Nanobody substitutions at the surface of a Streptomyces cupin

Target, a cupin from Streptomyces: MRGGQYDGKQGGSFAAGVSAQSAGARSLCLHQVTLPPGSRGRPHLHAGHESAILVVRGSVEVWHGEKLDEHTVLKSGDYLYIPPDTPHVPVNTGAVDMVAVVARTDPDEQEGVRLIDPPQWLMDRIGSLREAARG

Starting nanobody, numbered sequentially along the chain: QVQLQESGGGLVQAGGSLRLSCAASGNTRSIYVMGWYRQAPGKEREFVAAIFRDGDAHYADSVKGRFTISRDNAKNTVYLQMNSLKPEDTAVYYCASGFGAYWGQGTQVTVSS

The two are predicted to dock like this:
């Protein structure tokens, strides 16, 4: 089954799959997300909710962790776990759409999303980490 | 899920000092980083200082050397010691956790010349 489509608060296009609304889920959701080439999600966290991500197509780079200093590159078939309340920023530096399945302990999926305002010194650090990882 | 309570604001003469406090309560697992932002009338909110659970602290250039942030992890409380205050430091100071995932109500600091 596939529910409606919507734009995420953090960016990306979501397709609802399993949620409170679509299936009466009590504790979780399972949705698809698409992040176009060259785009970046907004810095964010999920309040009180953990996420598991499986990339189905394309690739994505994710900066994450308490200090946004962990860098993970995900290709098709790769998994990522994001603990509750953990800052993260996904970036699609590839040439094609990144499509992933996201499981989250939020049956409404978007209810716990909190956009964050990392200070410039932190955003500058992320830029340095991206350059180092590519070099 | 996180509630933040500021205290310690007020009126002070230029060159004076104030100490702000912010106590966090509720689901405190999400307070890996706490800090302060400020907003002067007619200006955008700007970063002042932040401190991580491990004590790693960072400051805006405009306050380095004058402000010190510290943290008592047992009390989930952060402090901002503001010395050598200038009229330009006049603002509402907001406690934040999670880089602005959660905000306090704000406390007014007014520095008279």
């Amino acid at each position: 089954m596939r529910g409606g489509q919507y734009d995420g608060k953090q960016g990306g296009s979501f397709a609802a799959g399993v949620s409170a609304q679509s299936a009466g889920a009590r504790s979780l959701c399972l949705h698809q997300v698409t992040l176009p080439p060259g785009s970046r999600g907004r810095p964010h966290l999920h309040a009180g909710h953990e996420s598991a991500i499986l990339v189905v197509r394309g690739s994505v780079e994710v900066w994450h962790g308490e200090k946004l200093d962990e860098h993970t590159v995900l290709k098709s078939g790769d998994y990522l776990y994001i603990p509750p309340d953990t800052p993260h920023v996904p970036v699609n530096t590839g040439a094609v759409d990144m499509v992933a399945v996201v499981a989250r302990t939020d049956p409404d999926e978007q209810e716990g999303v909190r956009l964050i305002d990392p200070p410039q010194w932190l955003m500058d650090r992320i830029g340095s980490l991206r350059e180092a990882a590519r070099g | 899920q996180v509630q933040l309570q500021e205290s310690g604001g007020g009126l002070v003469q230029a060159g004076g000092s104030l100490r702000l406090s912010c106590a966090a309560s509720g689901n405190t697992r999400s307070i890996y980083v706490m800090g302060w932002y400020r907003q002067a009338p007619g200006k955008e909110r700007e970063f002042v200082a932040a401190i991580f659970r491990d004590g790693d602290a960072h400051y805006a250039d405009s306050v380095k050397g004058r402000f010190t942030i510290s943290r008592d992890n047992a009390k989930n409380t952060v402090y901002l010691q503001m010395n050598s205050l200038k009229p330009e430091d006049t603002a509402v100071y907001y406690c934040a956790s999670g880089f602005g995932a959660y905000w306090g109500q704000g406390t007014q600091v007014t520095v008279s010349s």

All structures and effects on binding described here are a model's predictions, and none has been measured.

Mutant 1 is His58→Tyr + Ala101→Gln. In the starting nanobody, the first parent, His58 of CDR2 rests against target Trp121, while Ala101 of CDR3 touches target Leu45 and Arg114 and makes a backbone hydrogen bond to the latter. Predicted affinity decreases sharply. No reliable bound arrangement emerges, so the loss cannot be traced to either substitution.

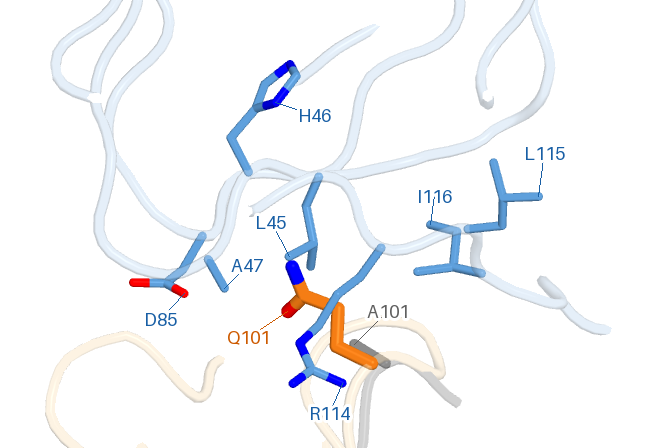
Ala101→Gln, overlaid on the parent's pose near target Leu45 and Arg114, with the old side chain gray, the new one orange and target residues blue. These views use one predicted model apiece and draw its polar contacts as dashes; some don't hold up in repeat predictions, and the text doesn't count them.

Mutant 2 is Ala101→Asp + Tyr102→Ile. Both original CDR3 residues lie against target Arg114. Again there is a large decrease in predicted affinity, and the complex is too uncertain to interpret. Aspartate might be expected to pair with arginine, but any such benefit fails to compensate here, perhaps because a broad aromatic surface is lost next door.

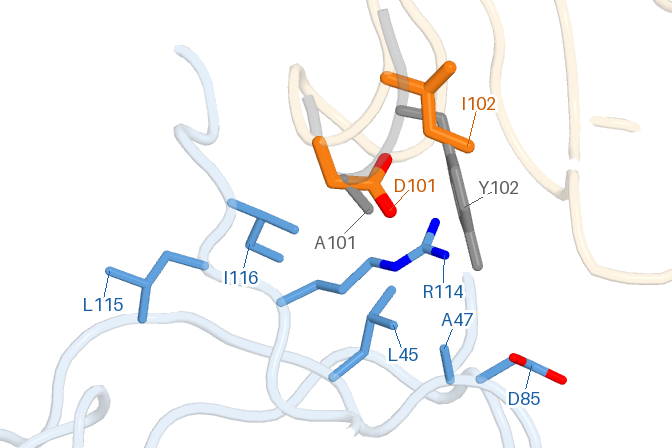
Ala101→Asp + Tyr102→Ile beside target Leu45, Asp85 and Arg114.

Mutant 3, Arg53→Trp + His58→Tyr, alters CDR2. Arg53 has no persistent target contact, and His58 meets target Trp121. Predicted affinity decreases steeply, with no dependable binding mode. The parent's contacts do not explain why.

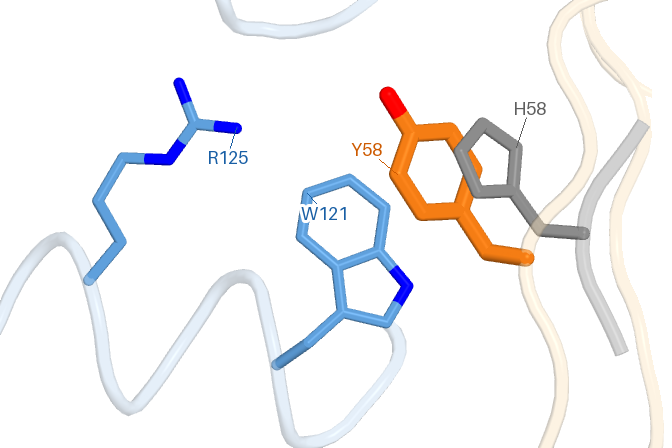
His58→Tyr near target Trp121 and Arg125.

Mutant 4 is Gly98→Arg + Gly100→Asp, in CDR3. Gly98 grazes target Leu45 and Ile116, and Gly100 grazes target Leu115. The pair greatly decreases predicted affinity and leaves the nanobody's placement unresolved. Charged groups may be unwelcome beside these nonpolar residues, or the loop may need a backbone conformation that glycine permits.

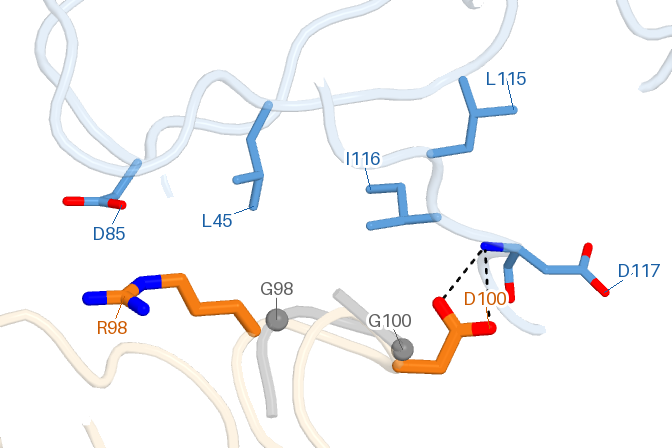
Gly98→Arg + Gly100→Asp near target Leu45, Leu115 and Ile116.

Mutant 5 is Phe52→Tyr + Phe99→Ser. Phe52 of CDR2 leans on target Lys67. Phe99 of CDR3 nestles among target Pro87, Ile116, Pro118, Pro119 and Leu122, and bonds backbone to backbone with target Asp117. Predicted affinity decreases heavily, and no convincing complex forms. Serine cannot fill that hydrophobic site, making it the likelier cause, although it is not tested alone.

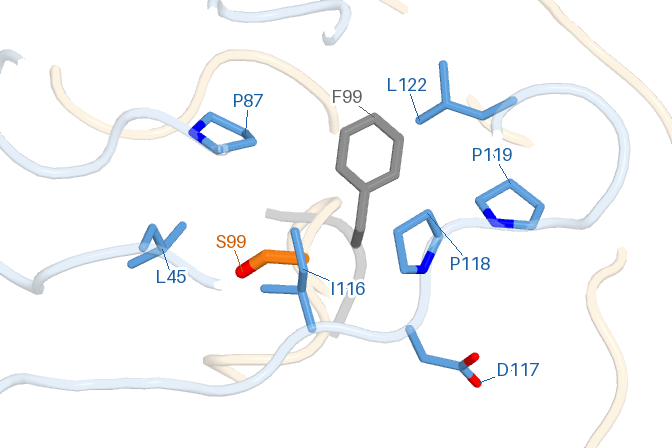
Phe99→Ser, overlaid on the parent's pose among target Pro87, Ile116, Pro118, Pro119 and Leu122.

Mutant 6 is Ser30→Arg + Tyr102→Trp. Ser30 of CDR1 touches target Asp85, and Tyr102 touches target Arg114. Predicted affinity increases, and this mutant becomes the parent. Arg30 forms a salt bridge with Asp85, while Trp102 keeps the Arg114 contact and spreads over target Leu45, Ala47 and Asp85. Either the charge pairing or the larger ring could account for the gain.

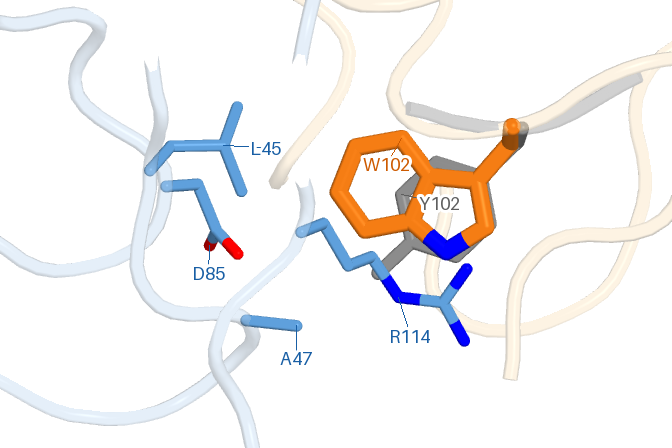
Tyr102→Trp beside target Leu45, Ala47, Asp85 and Arg114.

Mutant 7 is Gly98→Met + Ala101→Tyr. Both original residues sit by target Leu45, and Ala101 also bonds to target Arg114. The result is a large decrease in predicted affinity. Met98 only skims the surface. Tyr101 covers target Leu45, Ala47 and Arg114 but lacks the backbone hydrogen bond, and the nanobody's Trp102 loses target Leu45, Asp85 and Arg114. The neighboring rings appear to compete for one patch.

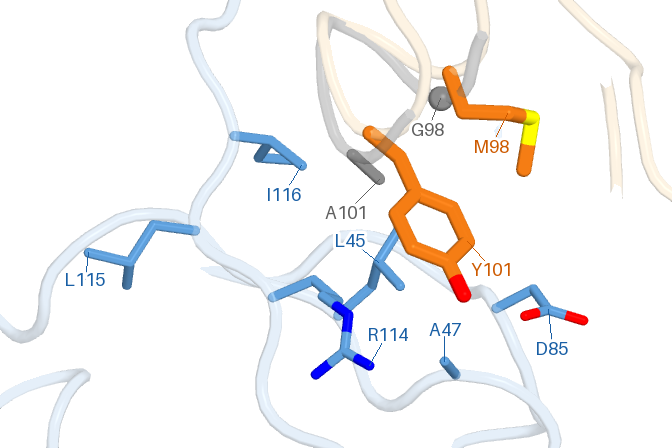
Gly98→Met + Ala101→Tyr near target Leu45, Ala47 and Arg114.

Mutant 8, Tyr32→Asn + Phe52→Gln, replaces the rings lying against target Glu66 and Lys67, respectively. Predicted affinity decreases markedly. Both new amides still reach that loop, and the nanobody's Phe99 gains target Lys67 and Leu68, but the salt bridges from Arg30 to target Asp85 and from Asp56 to target Lys67 disappear. Phe52 may normally steady the lysine for charge pairing.

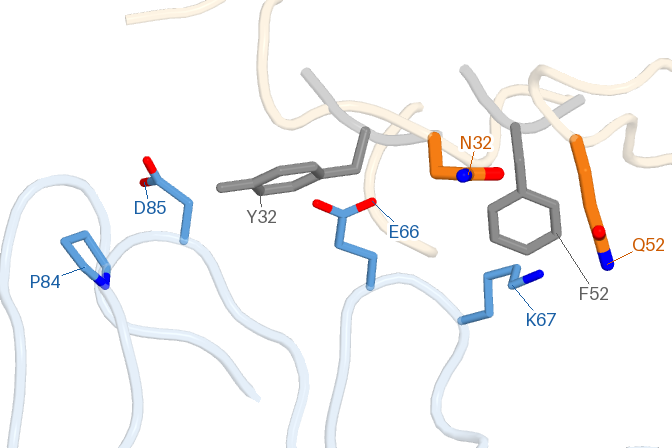
Tyr32→Asn + Phe52→Gln beside target Glu66 and Lys67.

Mutant 9 is Gly98→Met + Ala101→Trp, again replacing the small residues by target Leu45. Predicted affinity is essentially unchanged, and the parent is retained. Trp101 spans target Leu45, Ala47, Asp85 and Arg114, while Trp102 gives up Leu45 and Asp85. Since mutant 7 also carries Met98, tryptophan suits position 101 better than tyrosine in this setting, possibly because it repays more of the packing it displaces.

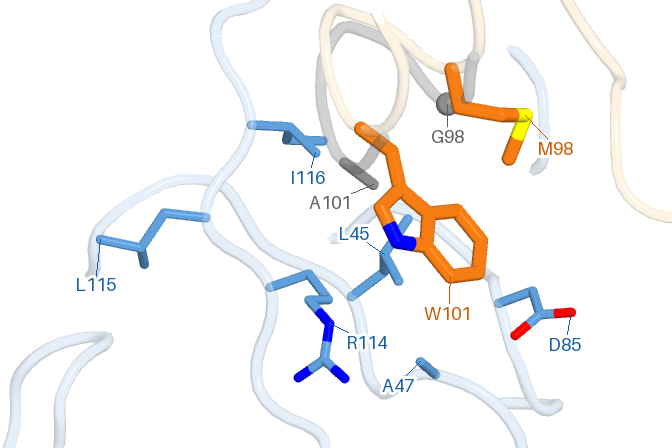
Gly98→Met + Ala101→Trp near target Leu45, Ala47, Asp85 and Arg114.

Mutant 10 is His58→Tyr + Gly98→Leu. The histidine contacts target Trp121, and the glycine brushes target Leu45 and Ile116. Predicted affinity holds about level, so neither is kept. Tyr58 preserves the Trp121 contact and Leu98 settles against Leu45, but Trp102 loses target Asp85. Position 98 can evidently accept a nonpolar side chain, with no net gain here.

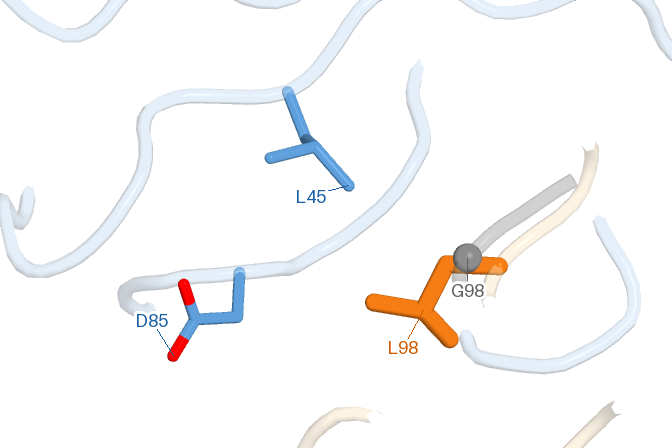
Gly98→Leu beside target Leu45 and Asp85.

Mutant 11 is Arg30→Ser + His58→Tyr. Arg30 is paired with target Asp85, and His58 lies on target Trp121. Little changes in predicted affinity, and the parent stands. Ser30 hydrogen-bonds to Asp85, Tyr58 stays on Trp121, and the nanobody's Arg53 gains a salt bridge to target Glu66. The charge at position 30 thus seems dispensable, which points to Trp102 as the main contributor in mutant 6.

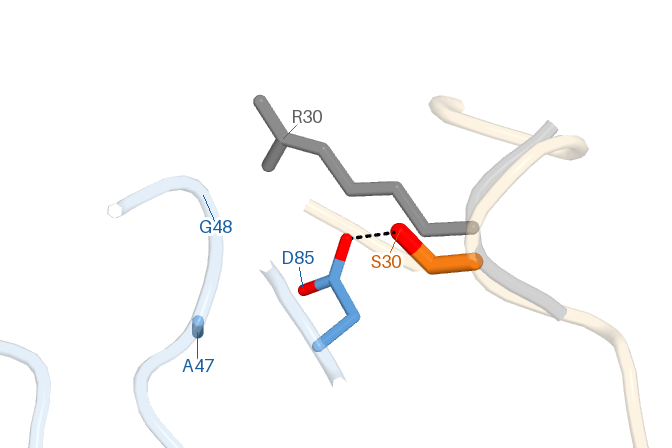
Arg30→Ser near target Ala47, Gly48 and Asp85.

Mutant 12 is Arg29→Ser + Ala101→Glu. Arg29 of CDR1 has no lasting target contact, whereas Ala101 meets target Leu45 and Arg114. Predicted affinity stays roughly the same, and the pair is not adopted. Glu101 forms a salt bridge with Arg114 and touches target Ile116, but framework Tyr37 loses its hydrogen bond to target Asp117, Phe99 leaves target Pro87, and Trp102 leaves Leu45. Gains and losses plausibly cancel.

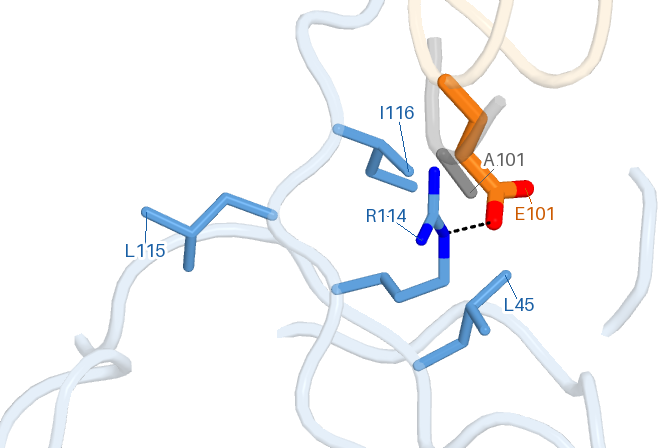
Ala101→Glu near target Leu45, Arg114 and Ile116.

Mutant 13, His58→Tyr + Ala101→Glu, changes the residue on target Trp121 and the one on target Leu45 and Arg114. Predicted affinity decreases drastically, with no trustworthy complex to inspect. Each substitution has been tolerated with another partner, so tolerance evidently need not transfer between combinations. The cause is unclear.

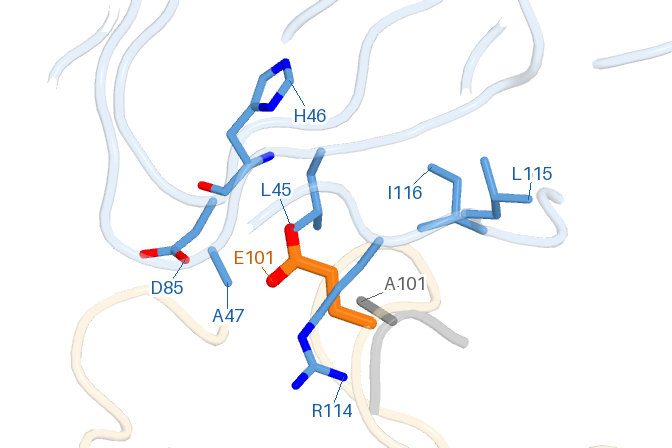
Ala101→Glu, overlaid on the parent's pose near target Leu45, Arg114 and Ile116.

Mutant 14 is Tyr32→His + Ala57→Pro. Tyr32 of CDR1 rests on target Glu66, and Ala57 of CDR2 makes no regular target contact. This combination increases predicted affinity and becomes the parent. His32 still touches Glu66 and Pro57 remains off the interface, so the contacts offer no explanation. Proline might stiffen CDR2, or the smaller ring might fit more easily.

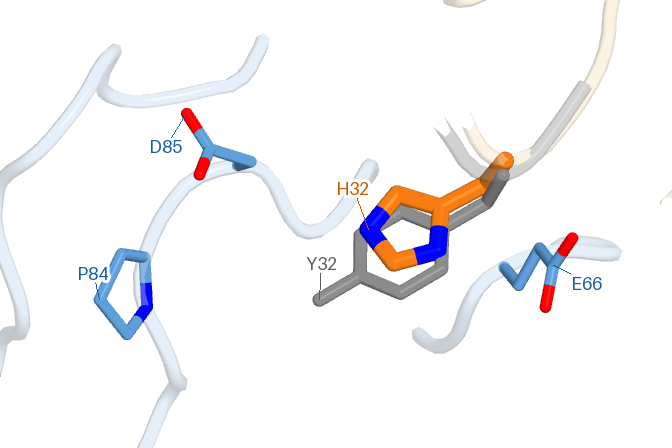
Tyr32→His near target Glu66, Pro84 and Asp85.

Mutant 15 is Arg53→Gln + Phe99→Arg. Arg53 lightly touches target Glu66, while Phe99 occupies the hydrophobic site around target Ile116 and Pro118. A severe decrease in predicted affinity follows, and the binding mode is undefined. Burying a charge among prolines and aliphatic side chains is probably costly, though losing Arg53 may also contribute.

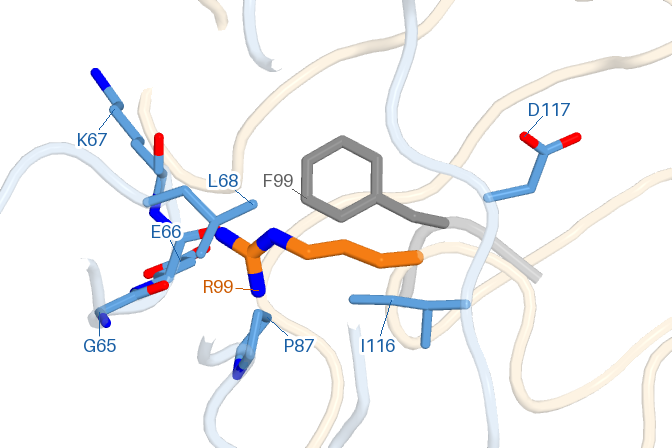
Arg53→Gln + Phe99→Arg is represented by the Phe99→Arg substitution, overlaid on the parent's pose near target Lys67, Pro87 and Ile116.

Mutant 16 is Arg30→Gln + His32→Ala. Arg30 makes the salt bridge to target Asp85, and His32 touches target Glu66. Predicted affinity increases, and both substitutions are kept. Gln30 hydrogen-bonds to Asp85, and Ala32 still meets Glu66. The nanobody's Asn27 now also hydrogen-bonds to Asp85, and its Arg29 reaches target Pro83. The shorter side chains may let CDR1 settle closer. Since position 32 manages without a ring, Phe52→Gln becomes the stronger suspect in mutant 8.

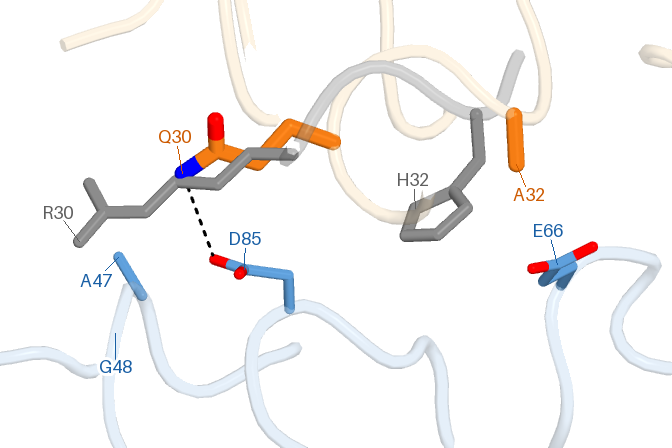
Arg30→Gln + His32→Ala near target Glu66 and Asp85.

Mutant 16 is the best design overall, with a confidently modelled interface and a far higher predicted affinity than the start. Its net changes are Ser30→Gln + Tyr32→Ala + Ala57→Pro + Tyr102→Trp.

Final nanobody: QVQLQESGGGLVQAGGSLRLSCAASGNTRQIAVMGWYRQAPGKEREFVAAIFRDGDPHYADSVKGRFTISRDNAKNTVYLQMNSLKPEDTAVYYCASGFGAWWGQGTQVTVSS

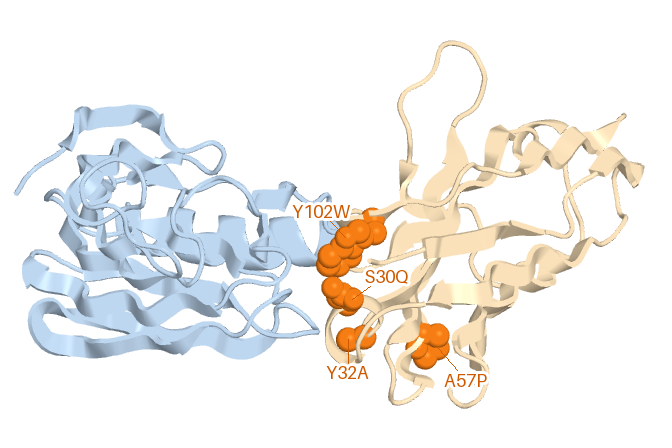
The final complex, with the target pale blue, the nanobody pale orange and side chains that differ from the start as orange spheres.

The predictions favor a hydrophobic, aromatic anchor at nanobody position 99, with phenylalanine among target Pro87, Ile116, Pro118, Pro119 and Leu122. Its backbone and Tyr37 both hydrogen-bond to target Asp117, and nanobody Phe47 and His58 cover target Pro119 and Trp121. On target Leu45 and Arg114, the favored arrangement is a broad tryptophan at 102 beside a small alanine at 101, whose backbone bonds to the arginine.

The target's charged loops call for polar partners. Target Lys67 is held by nanobody Phe52, Asp54 and Asp56, and target Glu66 by Arg53, with room for alanine at 32. Neutral hydrogen-bonding residues, Asn27 and Gln30, suffice for target Asp85. Proline at 57 accompanies a predicted gain without touching the target.

The predictions discourage polar or charged replacements for Phe99, charges in place of Gly98 and Gly100, and changes to Phe52 or Arg53, although all of these were tried only in pairs. Larger residues at 98 or 101 and tyrosine at 58 are at best neutral in the combinations tried. At 98 and 101, a new contact tends to come at the expense of one that Trp102 already makes.